Changing a minibinder against ZraP

The target is the signaling pathway modulator ZraP from Xanthomonadales: MKTTFLMMLLAVSTTTAATETPSTYAGEQTREIKALSPERVAGLLAGAGLGLAKAAELNRYPGPMHVLELAADLGLSDEQVEATRALRAEVVSNAKALGAELVAAETELDALFRSGEASTSRVDELVQSIGALEARLRAVHLNAHVAQRDVLTAEQVERYVQLRGYGDSHDHHGHHRHHNHHH

The starting design is a 65-residue minibinder: DDEQEELFEEFVREHVQEYLDRSELKKFEKFFEKAYEERRRKGIKTPFTEEEMRQIFIEFLPLMV

Modelled complex:
């Protein structure tokens, strides 16, 4: 019984021809879409933000998701809550649709190379389509932040900035909340 | 316990942190802790593998939106 476990450990130790470091791509050749991590595919299909609205978030344009989470602390009216929920629902719906199109386009690009018959004209066409989808997806997230700021008062925006830890009160906070870069 | 925490921190550093802001990371941490508690309740004493942690993150992403 215990001898069997020892034999399994010996089988693992046969491994090591580590005279050369494999490519940083090693292991990725088995992915469904080789250029996209499973994490990125899942995020695109879920309509997740994936950091796409960072330019808005860090420049005093709050996003609907975190505004809803902070609704009580921000003192949102019922009308502001409903408007924010509508924005969130619209963003998620549009981001899911574009995310699915982007995954499909990347799948097509992967299939083109797998076929062995890629041409520069086909690559250019697919990459331009992918680029346009990426731009539209990022715009969906950024424009949600633009619309969200219009729902809030200036005081609520300022409160949001402080609650999220982006704040700069008086000449710059001397608190432990120094310029943390938001990921 | 400590082994699982170290493996989780490495997983986050390598596969997660570029996709989540700090507050979203805290939500993922709580989601992960719940999954780990369930693993322990089922009597499984080994840490999650990288693939298991990946699956947990993939399950988390729709909940974040």

All structures and binding outcomes here are computed predictions, with no measured affinities behind them.

Each mutant is made from, and compared with, the best design so far, called the incumbent. The binder's loop residue Asp21 hydrogen-bonds to target His66 and forms a salt bridge with target Arg164. Is the Asp21→Thr mutant predicted to lose or gain affinity?

Prediction: It loses affinity, and the starting design remains the incumbent. The mutant cannot be placed on the target with confidence. Threonine is uncharged, so losing the attraction to Arg164 is a likely cause.

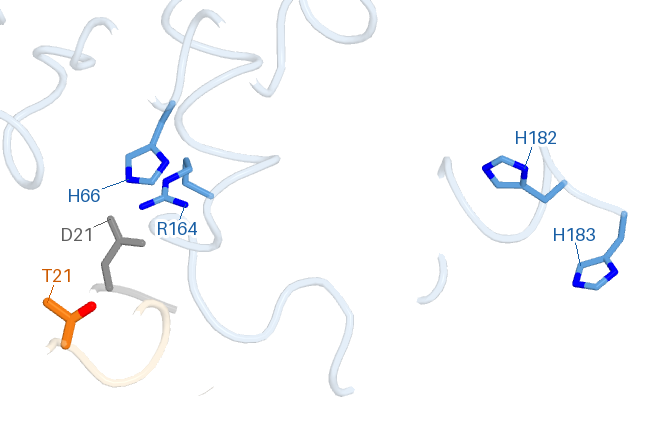
Asp21→Thr with target His66 and Arg164, the old side chain in gray, the new one in orange and target residues in blue. The close-ups each come from a single predicted structure, whose polar contacts are dashed; the text counts only contacts that most of the models share.

Lys27, in the binder's second helix, makes a salt bridge with target Glu69. Does Lys27→Glu improve predicted binding?

Prediction: No, it is roughly neutral and is not kept. Glu27 now lies near the like charge of Glu69, and binder Asp21 near that of target Glu57. Meanwhile, binder Glu24 gains a hydrogen bond to target His66, and binder Leu61 meets target Ala48. These gains may offset the repulsion, or the original salt bridge may contribute little.

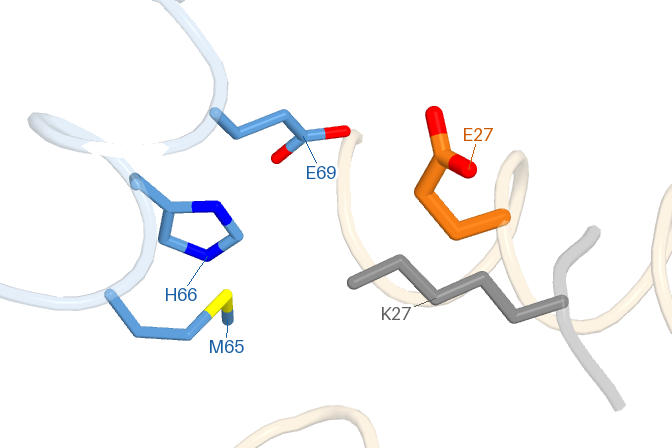
Lys27→Glu with target Met65, His66 and Glu69.

Glu24, in the same helix, only grazes target His66. Would you expect Glu24→Arg to make a better or a worse binder?

Prediction: A worse binder, so Glu24 stays. No reliable bound arrangement emerges. Such a light contact explains little, though a long, positive side chain may sit poorly beside His66.

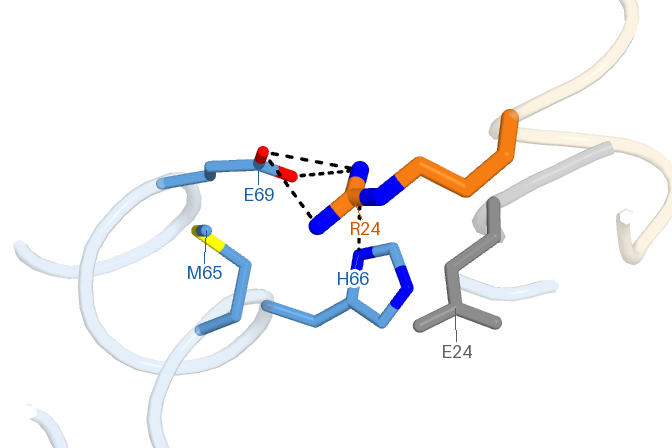
Glu24→Arg with target Met65, His66 and Glu69.

The binder's loop residue Leu20 has no lasting contact with the target. Indicate whether Leu20→Arg raises, lowers or preserves predicted binding.

Prediction: It lowers it sharply and is dropped. The mutant's position on the target becomes uncertain, which the contacts do not explain. Leucine may help the binder hold its own shape in a way a charged residue cannot.

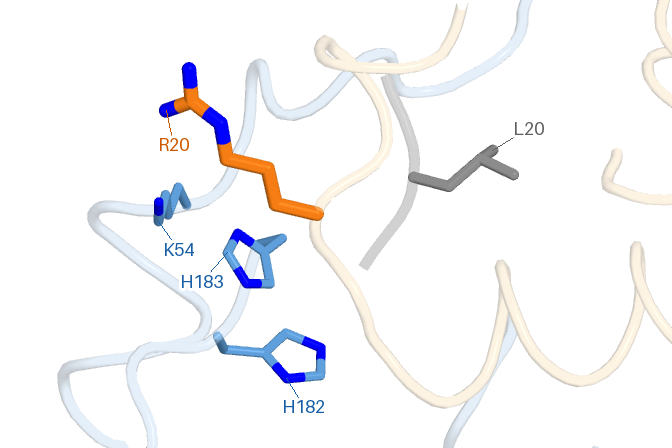
Leu20→Arg, with the mutant laid onto the earlier design's pose, beside target Lys54, His182 and His183.

Phe11, in the binder's first helix, brushes target Glu39. Does Phe11→Thr lose or gain computed affinity relative to the incumbent?

Prediction: It loses a great deal, and Phe11 stays. There is no dependable model of this complex. The ring may support packing near Glu39 or within the binder, filling space that a small, polar threonine leaves empty.

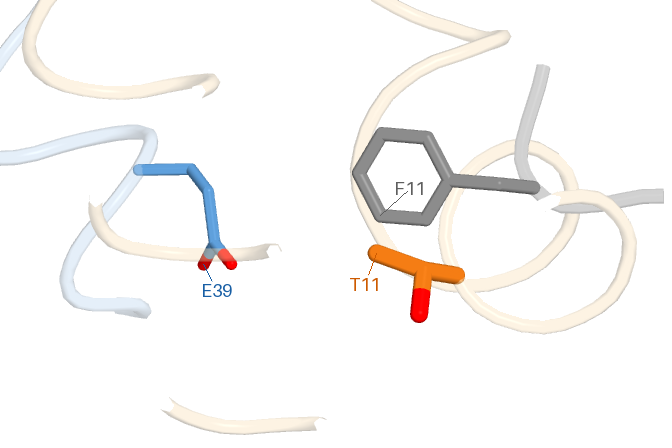
Phe11→Thr with target Glu39.

Met64, at the end of the binder's third helix, lightly touches target Met65. Is Met64→Ile expected to improve binding?

Prediction: Yes, and this mutant becomes the incumbent. Ile64 touches Met65 just as lightly, but the neighboring binder Val65 now also rests against target Ala46. The branched, less flexible side chain may settle the binder's tip against this nonpolar patch.

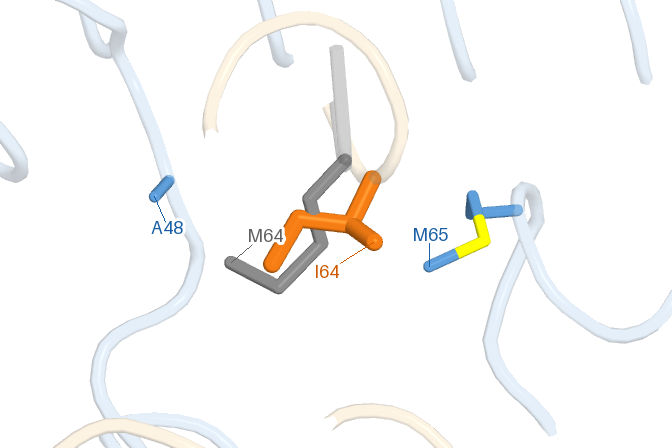
Met64→Ile with target Ala48 and Met65.

In the new incumbent, binder Glu24 skims target Met65 and His66. Can you judge whether Glu24→Lys gives a better or a worse binder in the model?

Prediction: A worse one, so it is set aside. The binder shifts, and both its Lys24 and Ile64 press against target Met65, yet the added packing does not pay off. Since arginine also fares worse, a positive charge or a longer side chain seems unwelcome here.

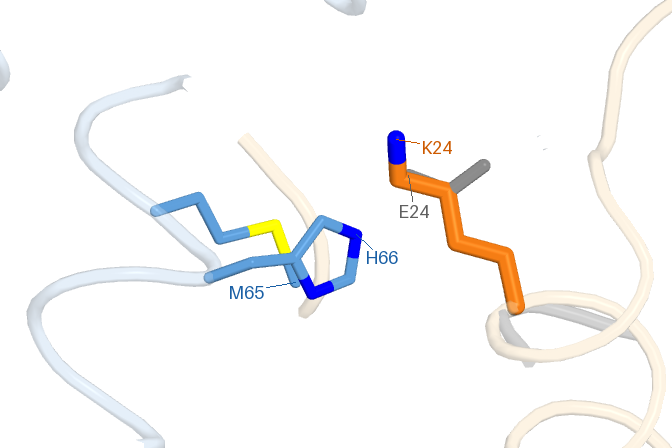
Glu24→Lys with target Met65 and His66.

Tyr19, in the binder's first helix, hydrogen-bonds to target Ser37 and lies against target Glu39, Arg40 and Leu50. Say whether Tyr19→Leu raises, lowers or preserves predicted binding.

Prediction: It raises it greatly, and Leu19 joins Ile64 in the incumbent. Leucine gives up the hydrogen bond but keeps the other three partners, while binder Leu61 gains contact with target Ala46. A compact aliphatic side chain probably fits among Leu50 and the carbon stems of Glu39 and Arg40 better than a ring does.

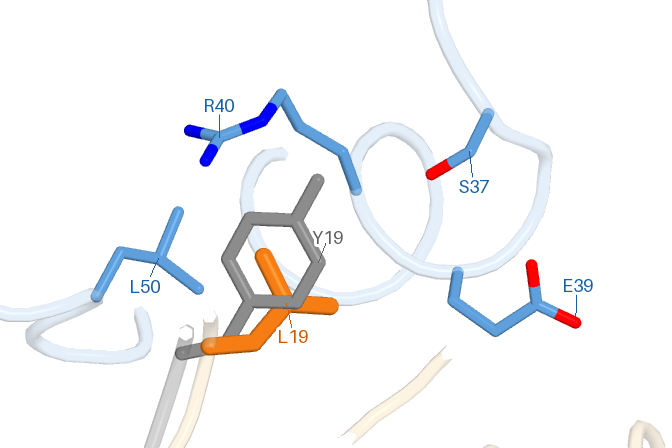
Tyr19→Leu with target Ser37, Glu39, Arg40 and Leu50.

Binder Phe11 now rests against target Glu39. Is the Phe11→Tyr mutant predicted to lose or gain affinity?

Prediction: It gains affinity, and Tyr11 is carried forward. The ring keeps its place, and the side chain adds a hydrogen bond to Glu39. Tyrosine appears to supply both the bulk that threonine lacks and a hydroxyl suited to a carboxylate.

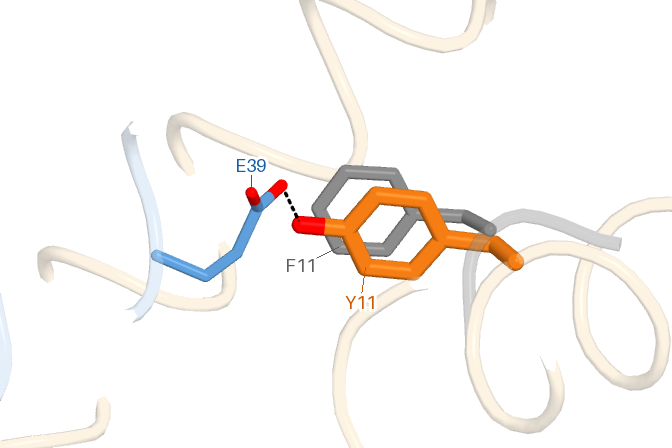
Phe11→Tyr with target Glu39.

Binder Leu19 nestles against target Glu39, Arg40 and Leu50. Does Leu19→Phe improve computed binding?

Prediction: No, it makes binding worse, and Leu19 stays. Phenylalanine reaches the same three residues, but the binder moves on the target. With both aromatic residues behind leucine, the trouble is probably the ring's size or shape, more than tyrosine's hydroxyl.

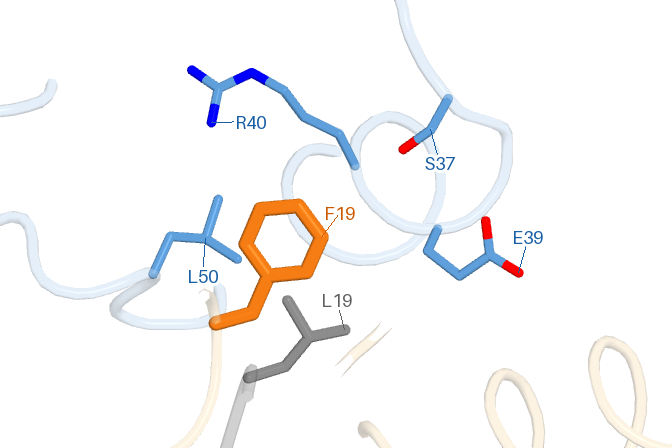
Leu19→Phe with target Ser37, Glu39, Arg40 and Leu50.

Binder Tyr11 both leans on target Glu39 and hydrogen-bonds to it. Would you expect Tyr11→Met to make a better or a worse binder?

Prediction: A far worse binder, so the incumbent keeps Tyr11. Methionine hardly reaches Glu39, the hydrogen bond is gone, and the binder is displaced. Taken with threonine, this suggests that the position needs an aromatic ring and that a flexible nonpolar chain is no substitute.

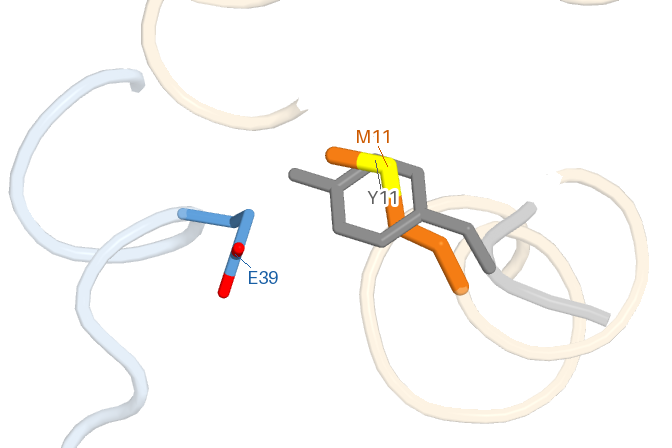
Tyr11→Met with target Glu39.

Arg22, at the start of the binder's second helix, makes no consistent contact with the target. Indicate whether Arg22→Gln raises, lowers or preserves predicted binding.

Prediction: It roughly preserves it, and the incumbent stands. Glutamine finds no regular partner either, so the charge here probably matters little.

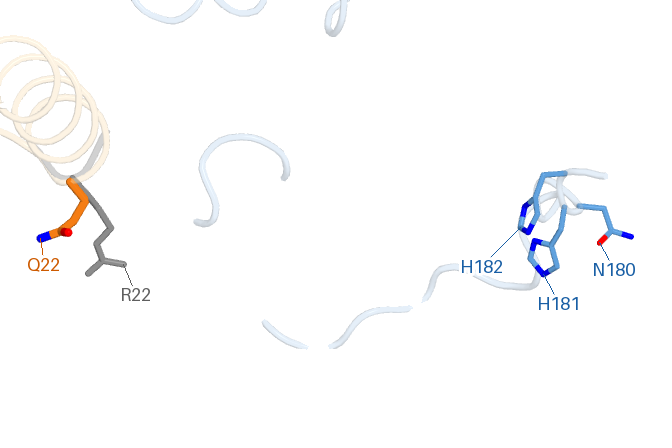
Arg22→Gln with target Asn180, His181 and His182.

The binder's last residue, Val65, sits against target Ala46, Ala48 and Val92 and makes a backbone hydrogen bond with target Arg88. Does Val65→Glu lose or gain modelled affinity?

Prediction: It loses heavily and is discarded. Glu65 forms a salt bridge with Arg88 but gives up valine's contacts. The binder shifts, its Phe32 meeting target Phe5, while its Ser23 loses a hydrogen bond to target Arg164 and its Leu61 leaves Ala46. A charged side chain seems to suit this largely nonpolar spot poorly, even with an arginine in reach.

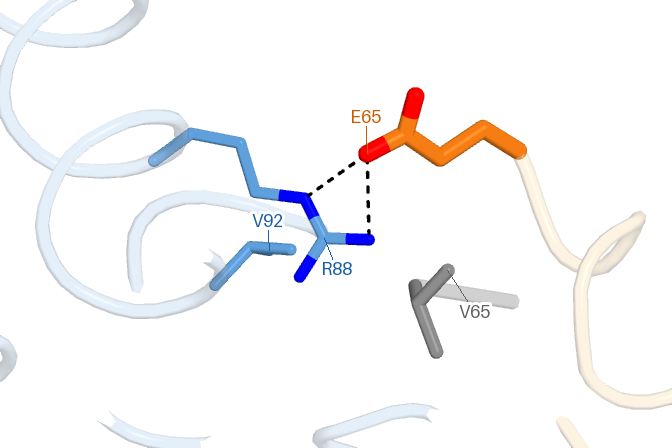
Val65→Glu, with the old binder laid onto the new pose, beside target Arg88 and Val92.

Binder Val65 thus still contacts target Ala46, Ala48, Arg88 and Val92. Does Val65→Ala improve predicted binding?

Prediction: No, it is about neutral, and Val65 stays. Alanine lets go of the two target alanines but keeps the backbone bond to Arg88 and the contact with Val92. Glutamate keeps neither, so these two may be what counts most.

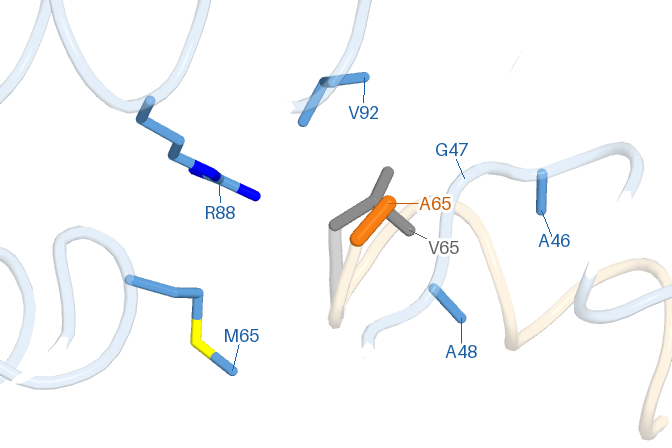
Val65→Ala with target Ala46, Ala48, Arg88 and Val92.

Lys26, in the binder's second helix, has no stable partner on the target. Can you judge whether Lys26→Arg gives a better or a worse binder in the model?

Prediction: Neither; it stays comparable and is not adopted. Arginine keeps the charge and likewise forms no lasting contact, so the interface probably sees little difference.

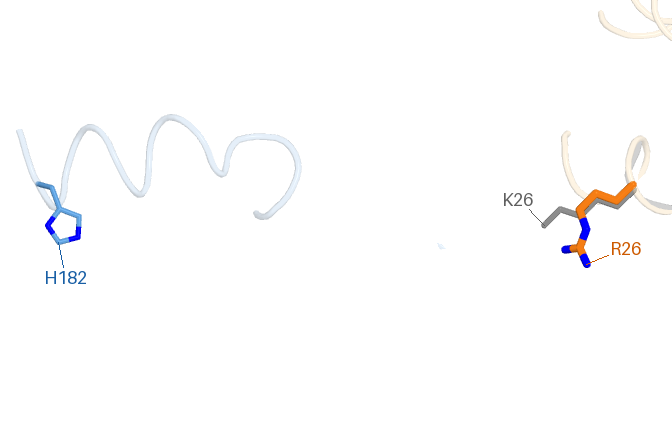
Lys26→Arg with target His182.

The best design overall carries Phe11→Tyr, Tyr19→Leu and Met64→Ile. It is predicted to bind far better than the starting design, with a confidently modelled interface.

Its sequence is: DDEQEELFEEYVREHVQELLDRSELKKFEKFFEKAYEERRRKGIKTPFTEEEMRQIFIEFLPLIV

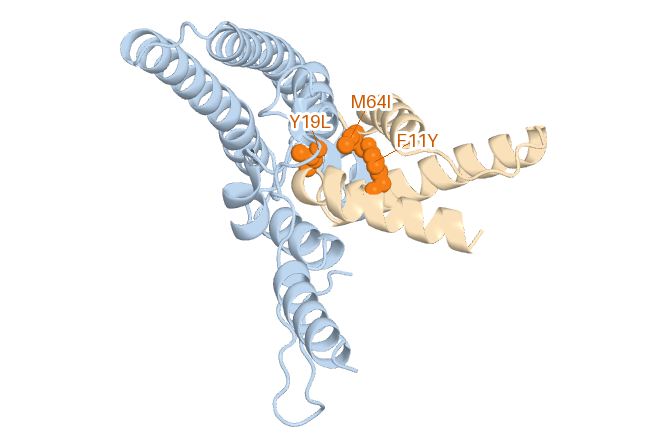
The whole final complex, with the target in pale blue, the binder in pale orange and the side chains that differ from the start as orange spheres.

Against this target, the predictions favor a binder that closely surrounds target Glu39. Binder position 11 does best with an aromatic ring that can donate a hydrogen bond, and position 19 with a compact aliphatic side chain that also meets target Arg40 and Leu50. Binder His15, Arg54 and Phe57 contact Glu39 too, Arg54 through a salt bridge, and binder Ile58 and Leu61 cover the small target residues Ala42, Gly43 and Ala46 between them, though none of these five is varied here.

The predictions also favor isoleucine at binder position 64 beside target Met65, and a small nonpolar residue at 65 that touches target Val92 and keeps its backbone bond to target Arg88. Target Arg164 appears to want the acidic Asp21, with Ser23 alongside, and the binder's Leu20 is worth keeping. Binder positions 22, 26 and 27 tolerate the changes tried. The modelled outcomes argue against threonine or methionine at 11, a ring at 19, arginine at 20, threonine at 21, a positive residue at 24 and glutamate at 65.